# Substitutions in a minibinder against phosphoribosyl-AMP cyclohydrolase

The target was a bacterial phosphoribosyl-AMP cyclohydrolase.

Target sequence: MIVSHSHSDLAERYPPGSITQVVRWNDAGLVPVVTHDQRTGEVLMVAHANADALGRTLATSLATYFSRSRGGLWLKGTTSGDVQVVREVRVDCDGDVLLYLVEADGPACHTGRRSCFSWRVDDDASVHCDRPVLARMISSLLSPESPS

Starting binder sequence: PPLPGASIDLGEEEELAFLAMSQEEREREARAWLSREYGVPPERLERIARIFVREAKRRARRRLLRRAQ

Modelled complex:
Amino acid sequence: MIVSHSHSDLAERYPPGSITQVVRWNDAGLVPVVTHDQRTGEVLMVAHANADALGRTLATSLATYFSRSRGGLWLKGTTSGDVQVVREVRVDCDGDVLLYLVEADGPACHTGRRSCFSWRVDDDASVHCDRPVLARMISSLLSPESPS
Amino acid sequence: PPLPGASIDLGEEEELAFLAMSQEEREREARAWLSREYGVPPERLERIARIFVREAKRRARRRLLRRAQ
């Protein structure tokens, strides 16, 4: 028998306020977050959240992540103004991944593309980018001294 | 003072007080709170604060409607 961690499967209902006890944080106190465009269903990015980041997301409806390389708590869009408004949060069936369904008009990717998943792996294992940099980002990159 | 968009535990009185503030007051308080929490100068937070306030108002109204049931 595979030791199914039956304790890993979530119950069908939990009382209000349970989410931080429902989430199975890893050894560093983090959970992966997959962020979807609510309108299109496109996967935009993957990041992590700690309990504080998740709590802030739920309290503000603004997607907040945690990254040690970014110095900790990270409100997405603080530099660009392109925040991700969270319309729905889901948790996977064993509690160890979160899904943020967001409204966002700007790029999720530092490359200026809508999604970080802009590179396609082809049948021969070659790789190419098939997504454009958003038009607003092209204007900004070509005019570094324009007001911002 | 707690800002409704920064807490899920606000009661009905606090939510009504937030909704009774002027939009300018809400945005000023949101810029200050966001600036403290994330270390960003408040003059760079005007657009974010408008969105923050919009969402905080939406959440406050939904909570009040649920309490009225």
């Amino acid at each position: 028998m595979i030791v199914s961690h039956s304790h890993s499967d979530l119950a069908e209902r939990y009382p209000p306020g349970s989410i931080t006890q429902v989430v199975r944080w890893n050894d560093a106190g983090l959970v992966p977050v997959v962020t979807h465009d609510q309108r299109t269903g496109e996967v935009l990015m993957v990041a992590h959240a700690n309990a504080d980041a998740l709590g802030r997301t739920l309290a503000t409806s603004l997607a907040t992540y945690f990254s040690r390389s970014r110095g900790g708590l990270w409100l997405k869009g603080t530099t660009s103004g392109d925040v991700q408004v969270v319309r729905e949060v889901r948790v996977d069936c064993d509690g160890d991944v979160l899904l943020y369904l967001v409204e966002a008009d700007g790029p999720a990717c530092h490359t200026g593309r809508r999604s970080c998943f802009s590179w396609r792996v082809d049948d021969d294992a070659s790789v190419h980018c098939d997504r454009p940099v958003l038009a607003r980002m092209i204007s900004s990159l070509l005019s570094p001294e324009s007001p911002s | 003072p707690p800002l409704p968009g920064a807490s899920i535990d606000l009661g009905e009185e606090e939510e009504l007080a937030f909704l009774a503030m002027s939009q300018e007051e809400r945005e000023r308080e949101a810029r200050a709170w966001l600036s403290r929490e994330y270390g960003v100068p408040p003059e760079r937070l005007e657009r974010i604060a408008r969105i923050f306030v919009r969402e905080a108002k939406r959440r406050a109204r939904r909570r009040l409607l649920r309490r009225a049931q």

All structures and changes in binding described here were computed, and none was confirmed by measurement.

## E37Q

Glu37, in the binder's second helix, formed a salt bridge with target Arg56. The predicted effect of E37Q, judged against the starting design, was a reduction in binding. Gln37 still hydrogen-bonded to Arg56, while binder Tyr38 traded its own hydrogen bond to that arginine for one to target Thr64. A neutral amide was probably a poor replacement for the charge pair.

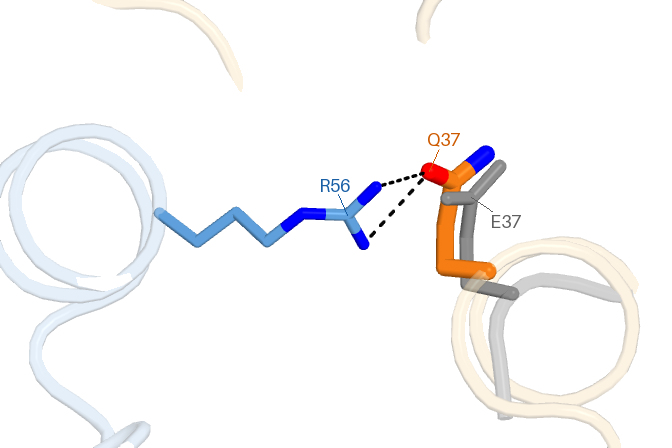
E37Q beside target Arg56, with the old side chain gray, the new one orange and target residues blue. The close-ups each come from a single predicted structure, whose polar contacts are dashed; the description keeps to bonds found in a majority of the models.

## R54Y

Arg54, in the binder's third helix, sat near the like charge of target Arg87. Swapping in tyrosine was predicted to leave a weaker binder. Tyr54 found no steady partner, and the salt bridge from binder Arg47 to target Asp82 disappeared. Such losses elsewhere may have outweighed any relief of repulsion.

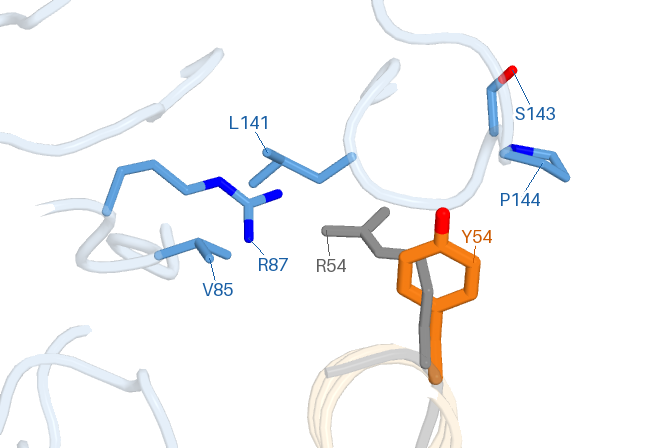
R54Y with target Val85, Arg87 and Leu141.

## E55T and R59L

In the third helix, binder Glu55 paired with target Arg87 and lay against Ser61 and Val85. Binder Arg59 rested on target Thr60 and hydrogen-bonded to Ser61 and the backbone of Ala59 and Thr60. In the E55T/R59L mutant, the modelled hold on the target was weaker. Thr55 reached the Thr60 backbone but offered no charge, and Leu59 kept only the packing. Either polar loss could have been responsible.

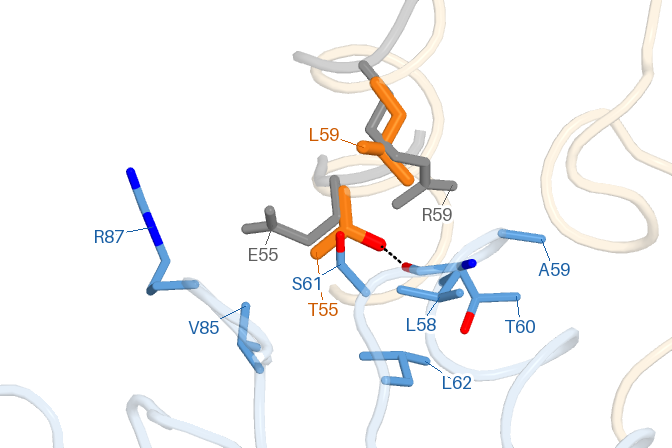
E55T and R59L with target Ala59, Thr60, Ser61, Val85 and Arg87.

## A6V and E55D

Binder Ala6, in the N-terminal loop, grazed target Ala59 and Thr60, while Glu55 bridged to target Arg87. The computed effect of A6V with E55D was a large reduction in binding. Asp55 kept the salt bridge but left Ser61 and Val85, and Val6 settled on Ala59 as binder Ile8 lost it. Charge alone may not suffice at position 55, though the valine could share the blame.

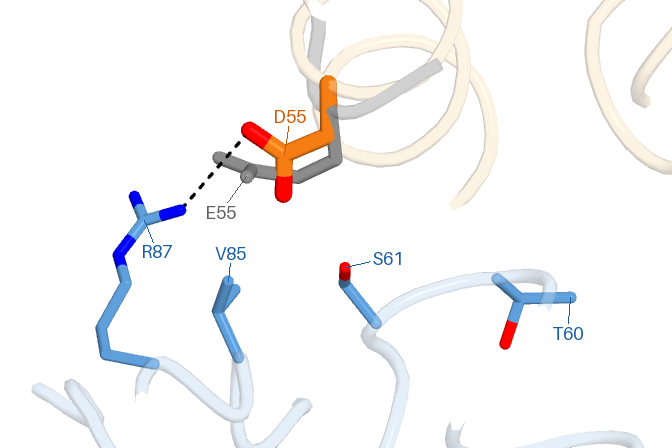
E55D with target Thr60, Ser61, Val85 and Arg87.

## R44H

Arg44, in the loop before the binder's third helix, only brushed target Thr79. Swapping in histidine gave a stronger predicted binder. His44 hydrogen-bonded to the Thr79 backbone and lay against Ser80 and Gly81, while binder Pro41 took over from Ile48 against target Thr78. The compact ring probably fitted this target loop better than a long, flexible arginine. The mutant became the current lead.

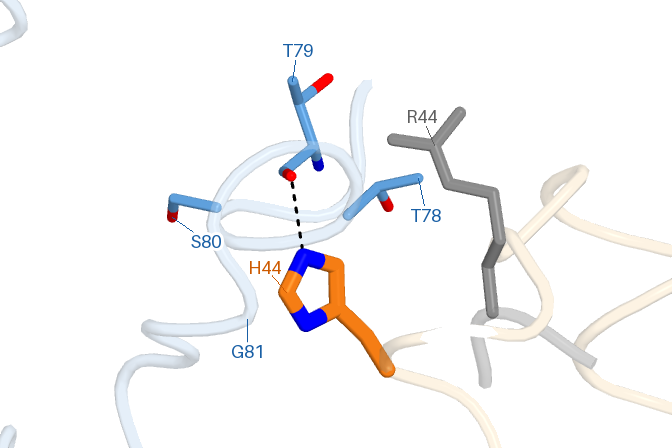
R44H with target Thr78, Thr79, Ser80 and Gly81.

## Y38F and R47Q

Binder Tyr38, in the second helix, hydrogen-bonded to target Arg56 and packed against it and Leu75. Binder Arg47, in the third, bonded to the backbone of target Gly81 and, in this lead, paired with Asp105. With Y38F and R47Q, the predicted hold was weaker. Phe38 kept the packing and Gln47 the backbone bond, which pointed to the missing hydroxyl, the missing charge, or both.

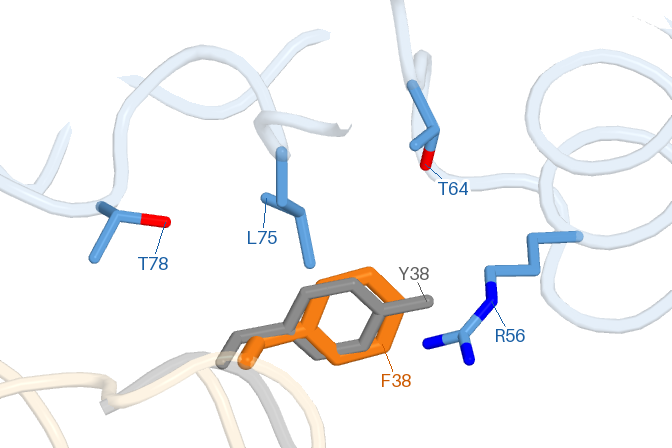
Y38F with target Arg56, Thr64, Leu75 and Thr78.

## L10A

Leu10, in the binder's N-terminal loop, had no lasting contact with the target. The predicted effect of L10A was roughly neutral. Ala10 also stayed clear, so the larger side chain seemed to offer the interface little. The substitution was not kept.

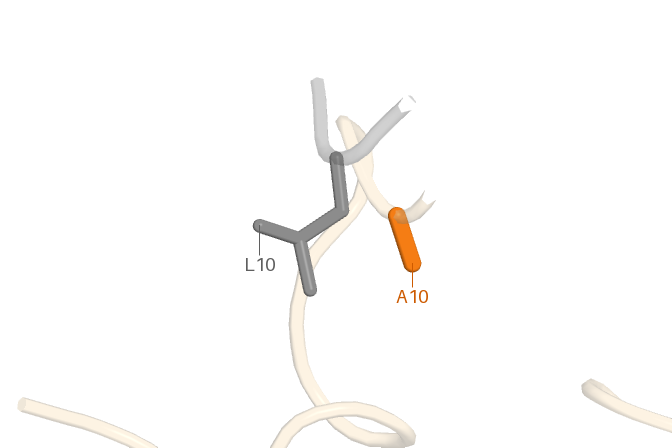
L10A, with no target residue near enough to draw.

## S35V and F52Y

Ser35, in the binder's second helix, was off the interface, whereas Phe52, in the third, lay against target Thr60 and Leu62. Swapping in S35V and F52Y left an about equally good binder in the prediction. Val35 touched no target residue steadily, and Tyr52 preserved the ring's packing, apparently with room for a hydroxyl. The current lead stood.

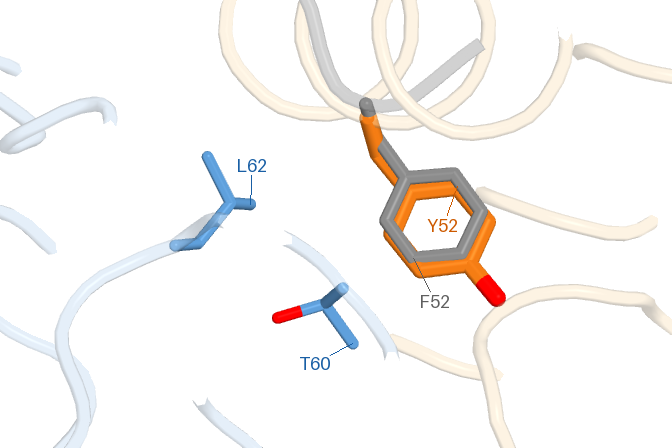
F52Y with target Thr60 and Leu62.

## E15D and S35V

Neither Glu15, in the binder's first helix, nor Ser35 made steady contact with the target. In the E15D/S35V mutant, the computed hold was stronger. Asp15 and Val35 also stayed off the interface, so the contacts did not explain the gain. S35V had appeared in a neutral pair, but neither substitution was tested alone. Both joined His44 in the current lead.

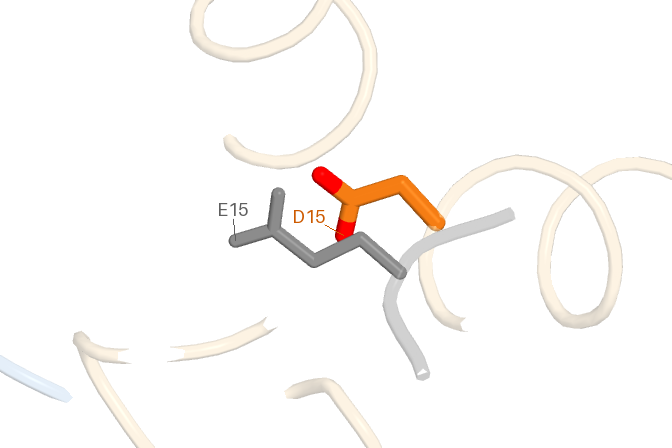
E15D, with no target residue within drawing range.

## P41H and R59Q

Binder Pro41, in the loop following the second helix, rested on target Thr78, and binder Arg59 bonded to target Ala59, Thr60 and Ser61. The predicted effect of P41H with R59Q was a reduction in binding. His41 made a backbone hydrogen bond with Thr78. Gln59 still bonded to Ser61 but no longer to the target backbone. The shorter reach may have mattered, as may the loss of proline's rigidity.

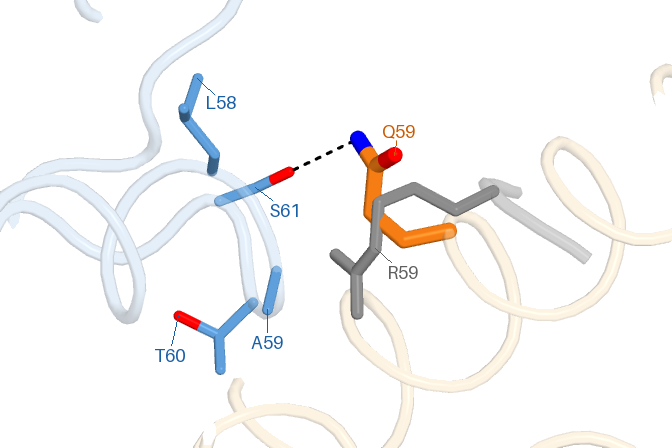
R59Q with target Leu58, Ala59, Thr60 and Ser61.

## R47Y and R59F

Binder Arg47 and Arg59 both hydrogen-bonded to target backbone, the first at Gly81 and the second at Ala59 and Thr60. Swapping in R47Y and R59F was expected to leave a weaker binder. Tyr47 turned to target Ser140, Leu141 and Leu142, Phe59 merely packed against Ala59 and Ser61, and binder Ile51 came off target Val83. The new aromatic contacts apparently did not repay these losses.

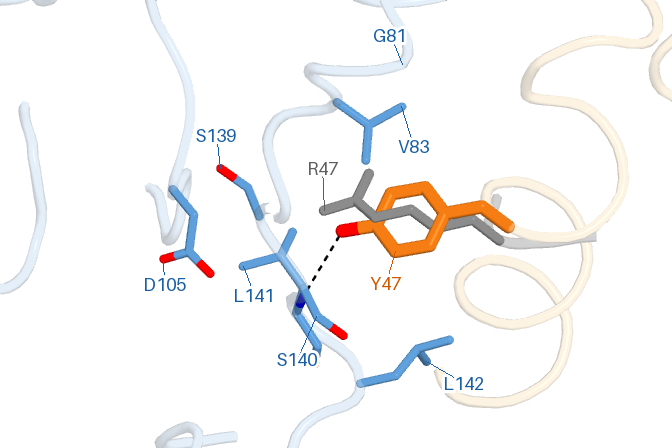
R47Y with target Gly81, Val83, Ser140, Leu141 and Leu142.

## E37R and F52I

Binder Glu37 paired with target Arg56, and binder Phe52 covered target Thr60 and Leu62. In the E37R/F52I mutant, the modelled hold was weaker. Arg37 put a positive charge beside Arg56, and Ile52 reached only Leu62. Repulsion and reduced packing were both plausible causes.

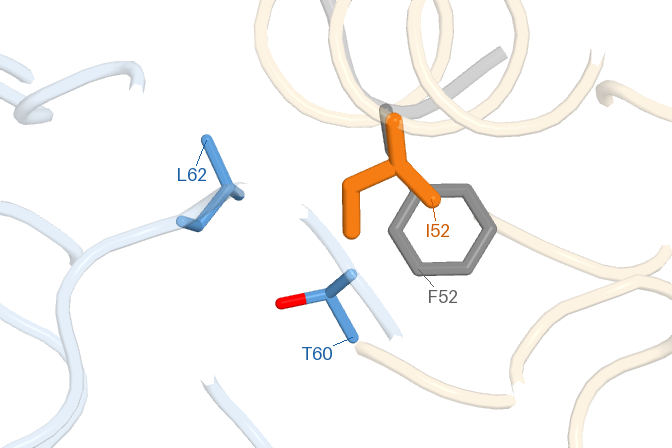
F52I with target Thr60 and Leu62.

## Y38H and I51K

Binder Tyr38 lay against target Arg56 and Leu75, and Ile51, in the binder's third helix, against target Val83. The computed effect of Y38H with I51K was a large reduction in binding. His38 retained both the packing and the hydrogen bond to Arg56, but Lys51 only skimmed Val83, Val85 and Asp105. A charge beside the two valines looked the likelier problem, although it was not tested separately.

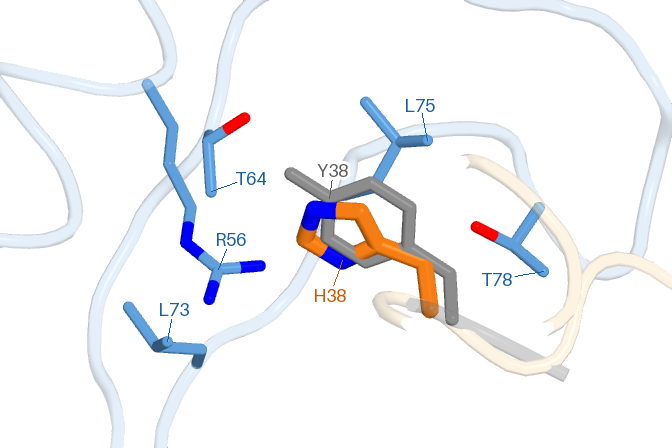
Y38H with target Arg56, Thr64, Leu73, Leu75 and Thr78.

## I8F

Ile8, in the binder's N-terminal loop, packed against target Leu58 and Ala59. Swapping in phenylalanine left predicted binding about as good as before. Phe8 kept Leu58 and gave up Ala59, suggesting that this helical surface tolerated different hydrophobic shapes. The current lead retained isoleucine.

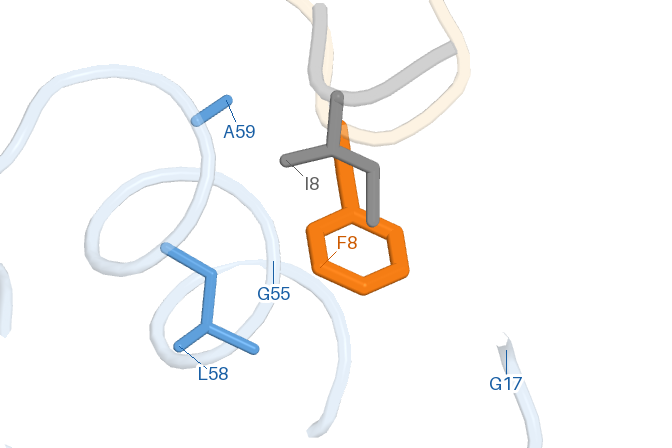
I8F with target Gly55, Leu58 and Ala59.

## G5L

Gly5, in the same binder loop, made only glancing contact with target Ala59. In the G5L mutant, the predicted hold was essentially unchanged. Leu5 just grazed Ala59 and Thr60, probably burying too little surface to matter, and was not carried forward.

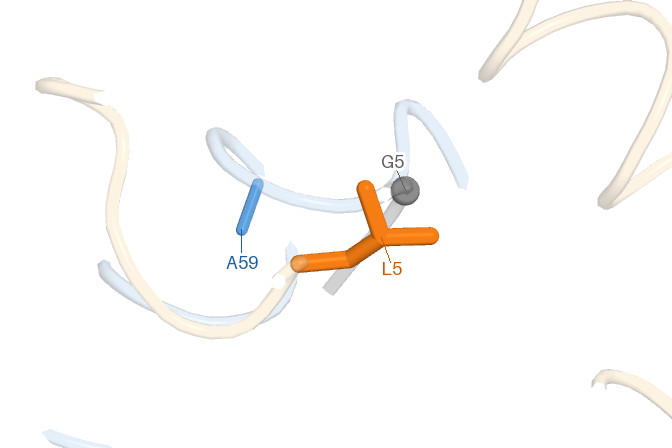
G5L with target Ala59.

## E55M and R59W

Binder Glu55 and Arg59 supplied, respectively, the salt bridge to target Arg87 and the hydrogen bonds around target Thr60. The predicted effect of E55M with R59W was a large reduction in binding. Met55 still packed on Ser61 and Val85, and Trp59 bonded to Ser61, but the salt bridge and backbone bonds were gone. As with E55T/R59L, this patch seemed to need those polar partners.

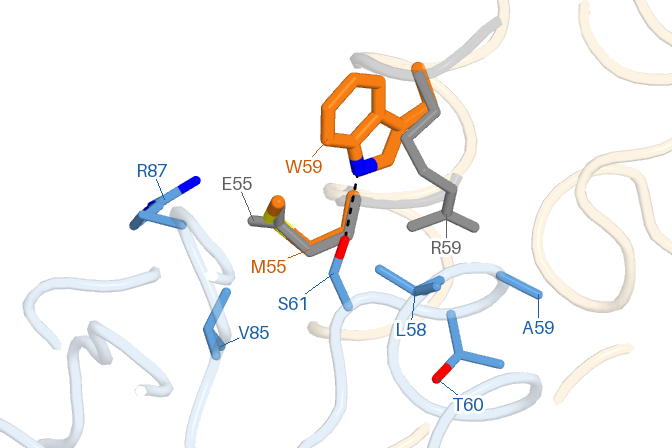
E55M and R59W with target Ala59, Thr60, Ser61, Val85 and Arg87.

## E37K and I51L

Binder Glu37 countered the charge of target Arg56, and binder Ile51 sat on target Val83. Swapping in E37K and I51L gave a much weaker binder in the model. Lys37 hardly met Arg56, and Leu51 shifted to Val85. Binder Arg54 gained a salt bridge to target Glu103, which also came unfavorably close to binder Glu55. The charge reversal was a likely contributor, given E37Q, but the altered packing may have added to it.

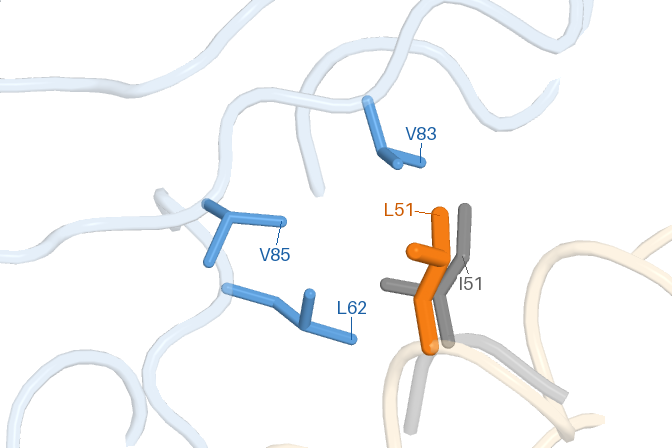
I51L with target Leu62, Val83 and Val85.

## I48V and F52W

A turn apart on the binder's third helix, Ile48 touched target Val83 and Phe52 touched target Thr60 and Leu62. In the I48V/F52W mutant, the computed hold was much weaker. Both new residues kept the same partners, so their contacts did not account for the drop. Shrinking one side chain while enlarging its neighbor may have spoiled a close fit.

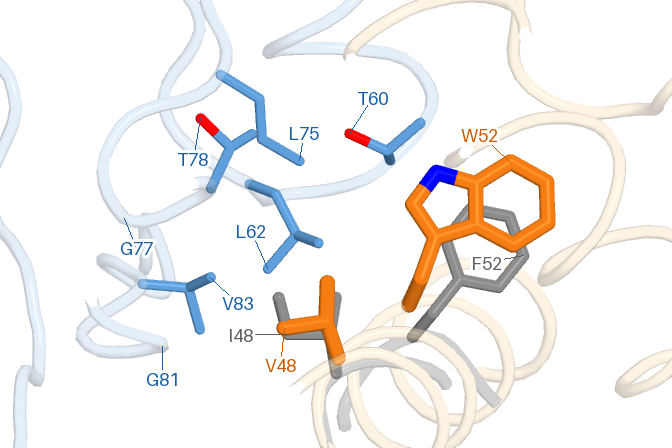
I48V and F52W with target Thr60, Leu62 and Val83.

## E37Y and E55L

Binder Glu37 and Glu55 formed salt bridges with target Arg56 and Arg87, respectively. The predicted effect of E37Y with E55L was a large reduction in binding. Tyr37 scarcely reached Arg56, and binder Tyr38 lost its hydrogen bond there. Leu55 packed against target Ser61, Leu62 and Val85, but the extra hydrophobic contact apparently could not replace the charge pairs.

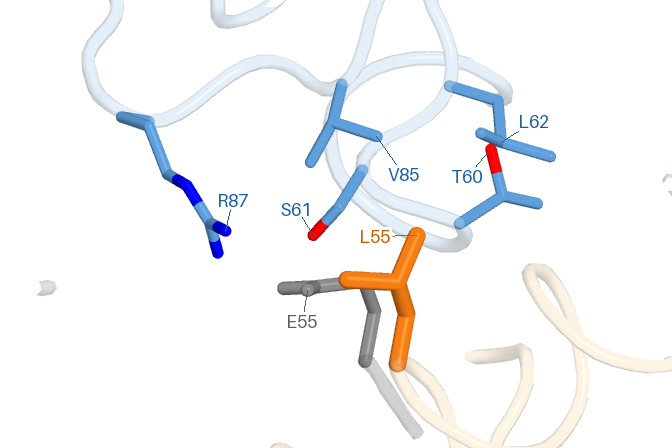
E55L with target Ser61, Leu62, Val85 and Arg87.

## The resulting binder

The best design carried E15D, S35V and R44H. It was predicted to bind far better than the starting design, and its interface was modelled with confidence.

Final binder sequence: PPLPGASIDLGEEEDLAFLAMSQEEREREARAWLVREYGVPPEHLERIARIFVREAKRRARRRLLRRAQ

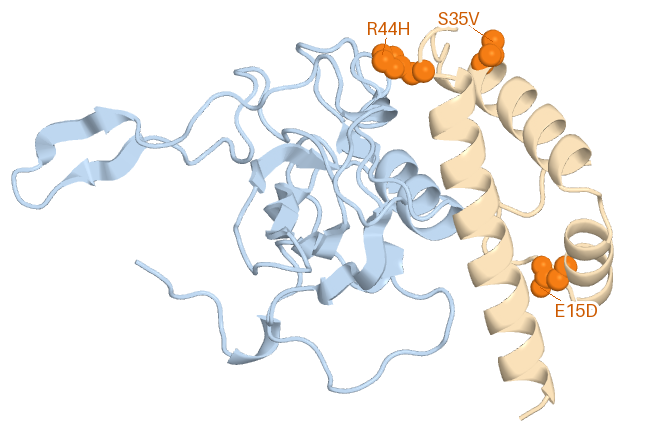
The whole final complex, with the target pale blue, the binder pale orange and the side chains changed from the start as orange spheres.

## What the predictions favored

The predictions favored glutamates at binder positions 37 and 55, facing target Arg56 and Arg87, and arginine at 59 for hydrogen bonds to Ala59, Thr60 and Ser61. Every mutant that altered these positions fared worse, although only position 37 was tested alone. Against the target loop from Thr78 to Gly81, they favored histidine at 44, supported by the binder's Pro41 and Arg47.

The preferred packing came from binder Tyr38 on target Arg56 and Leu75, isoleucines at 48 and 51 on Val83, and phenylalanine or tyrosine at 52 on Thr60 and Leu62. Binder positions 5, 8 and 10 tolerated the substitutions tried, while Asp15 and Val35 helped as a pair for no evident reason.

The predictions argued against a neutral or positive residue at 37, against trading polar bonds for hydrophobic bulk and, less certainly, against a charge at 51 or resizing the side chains at 48 and 52. Even removing an apparent repulsion, by putting tyrosine at 54, lowered predicted binding.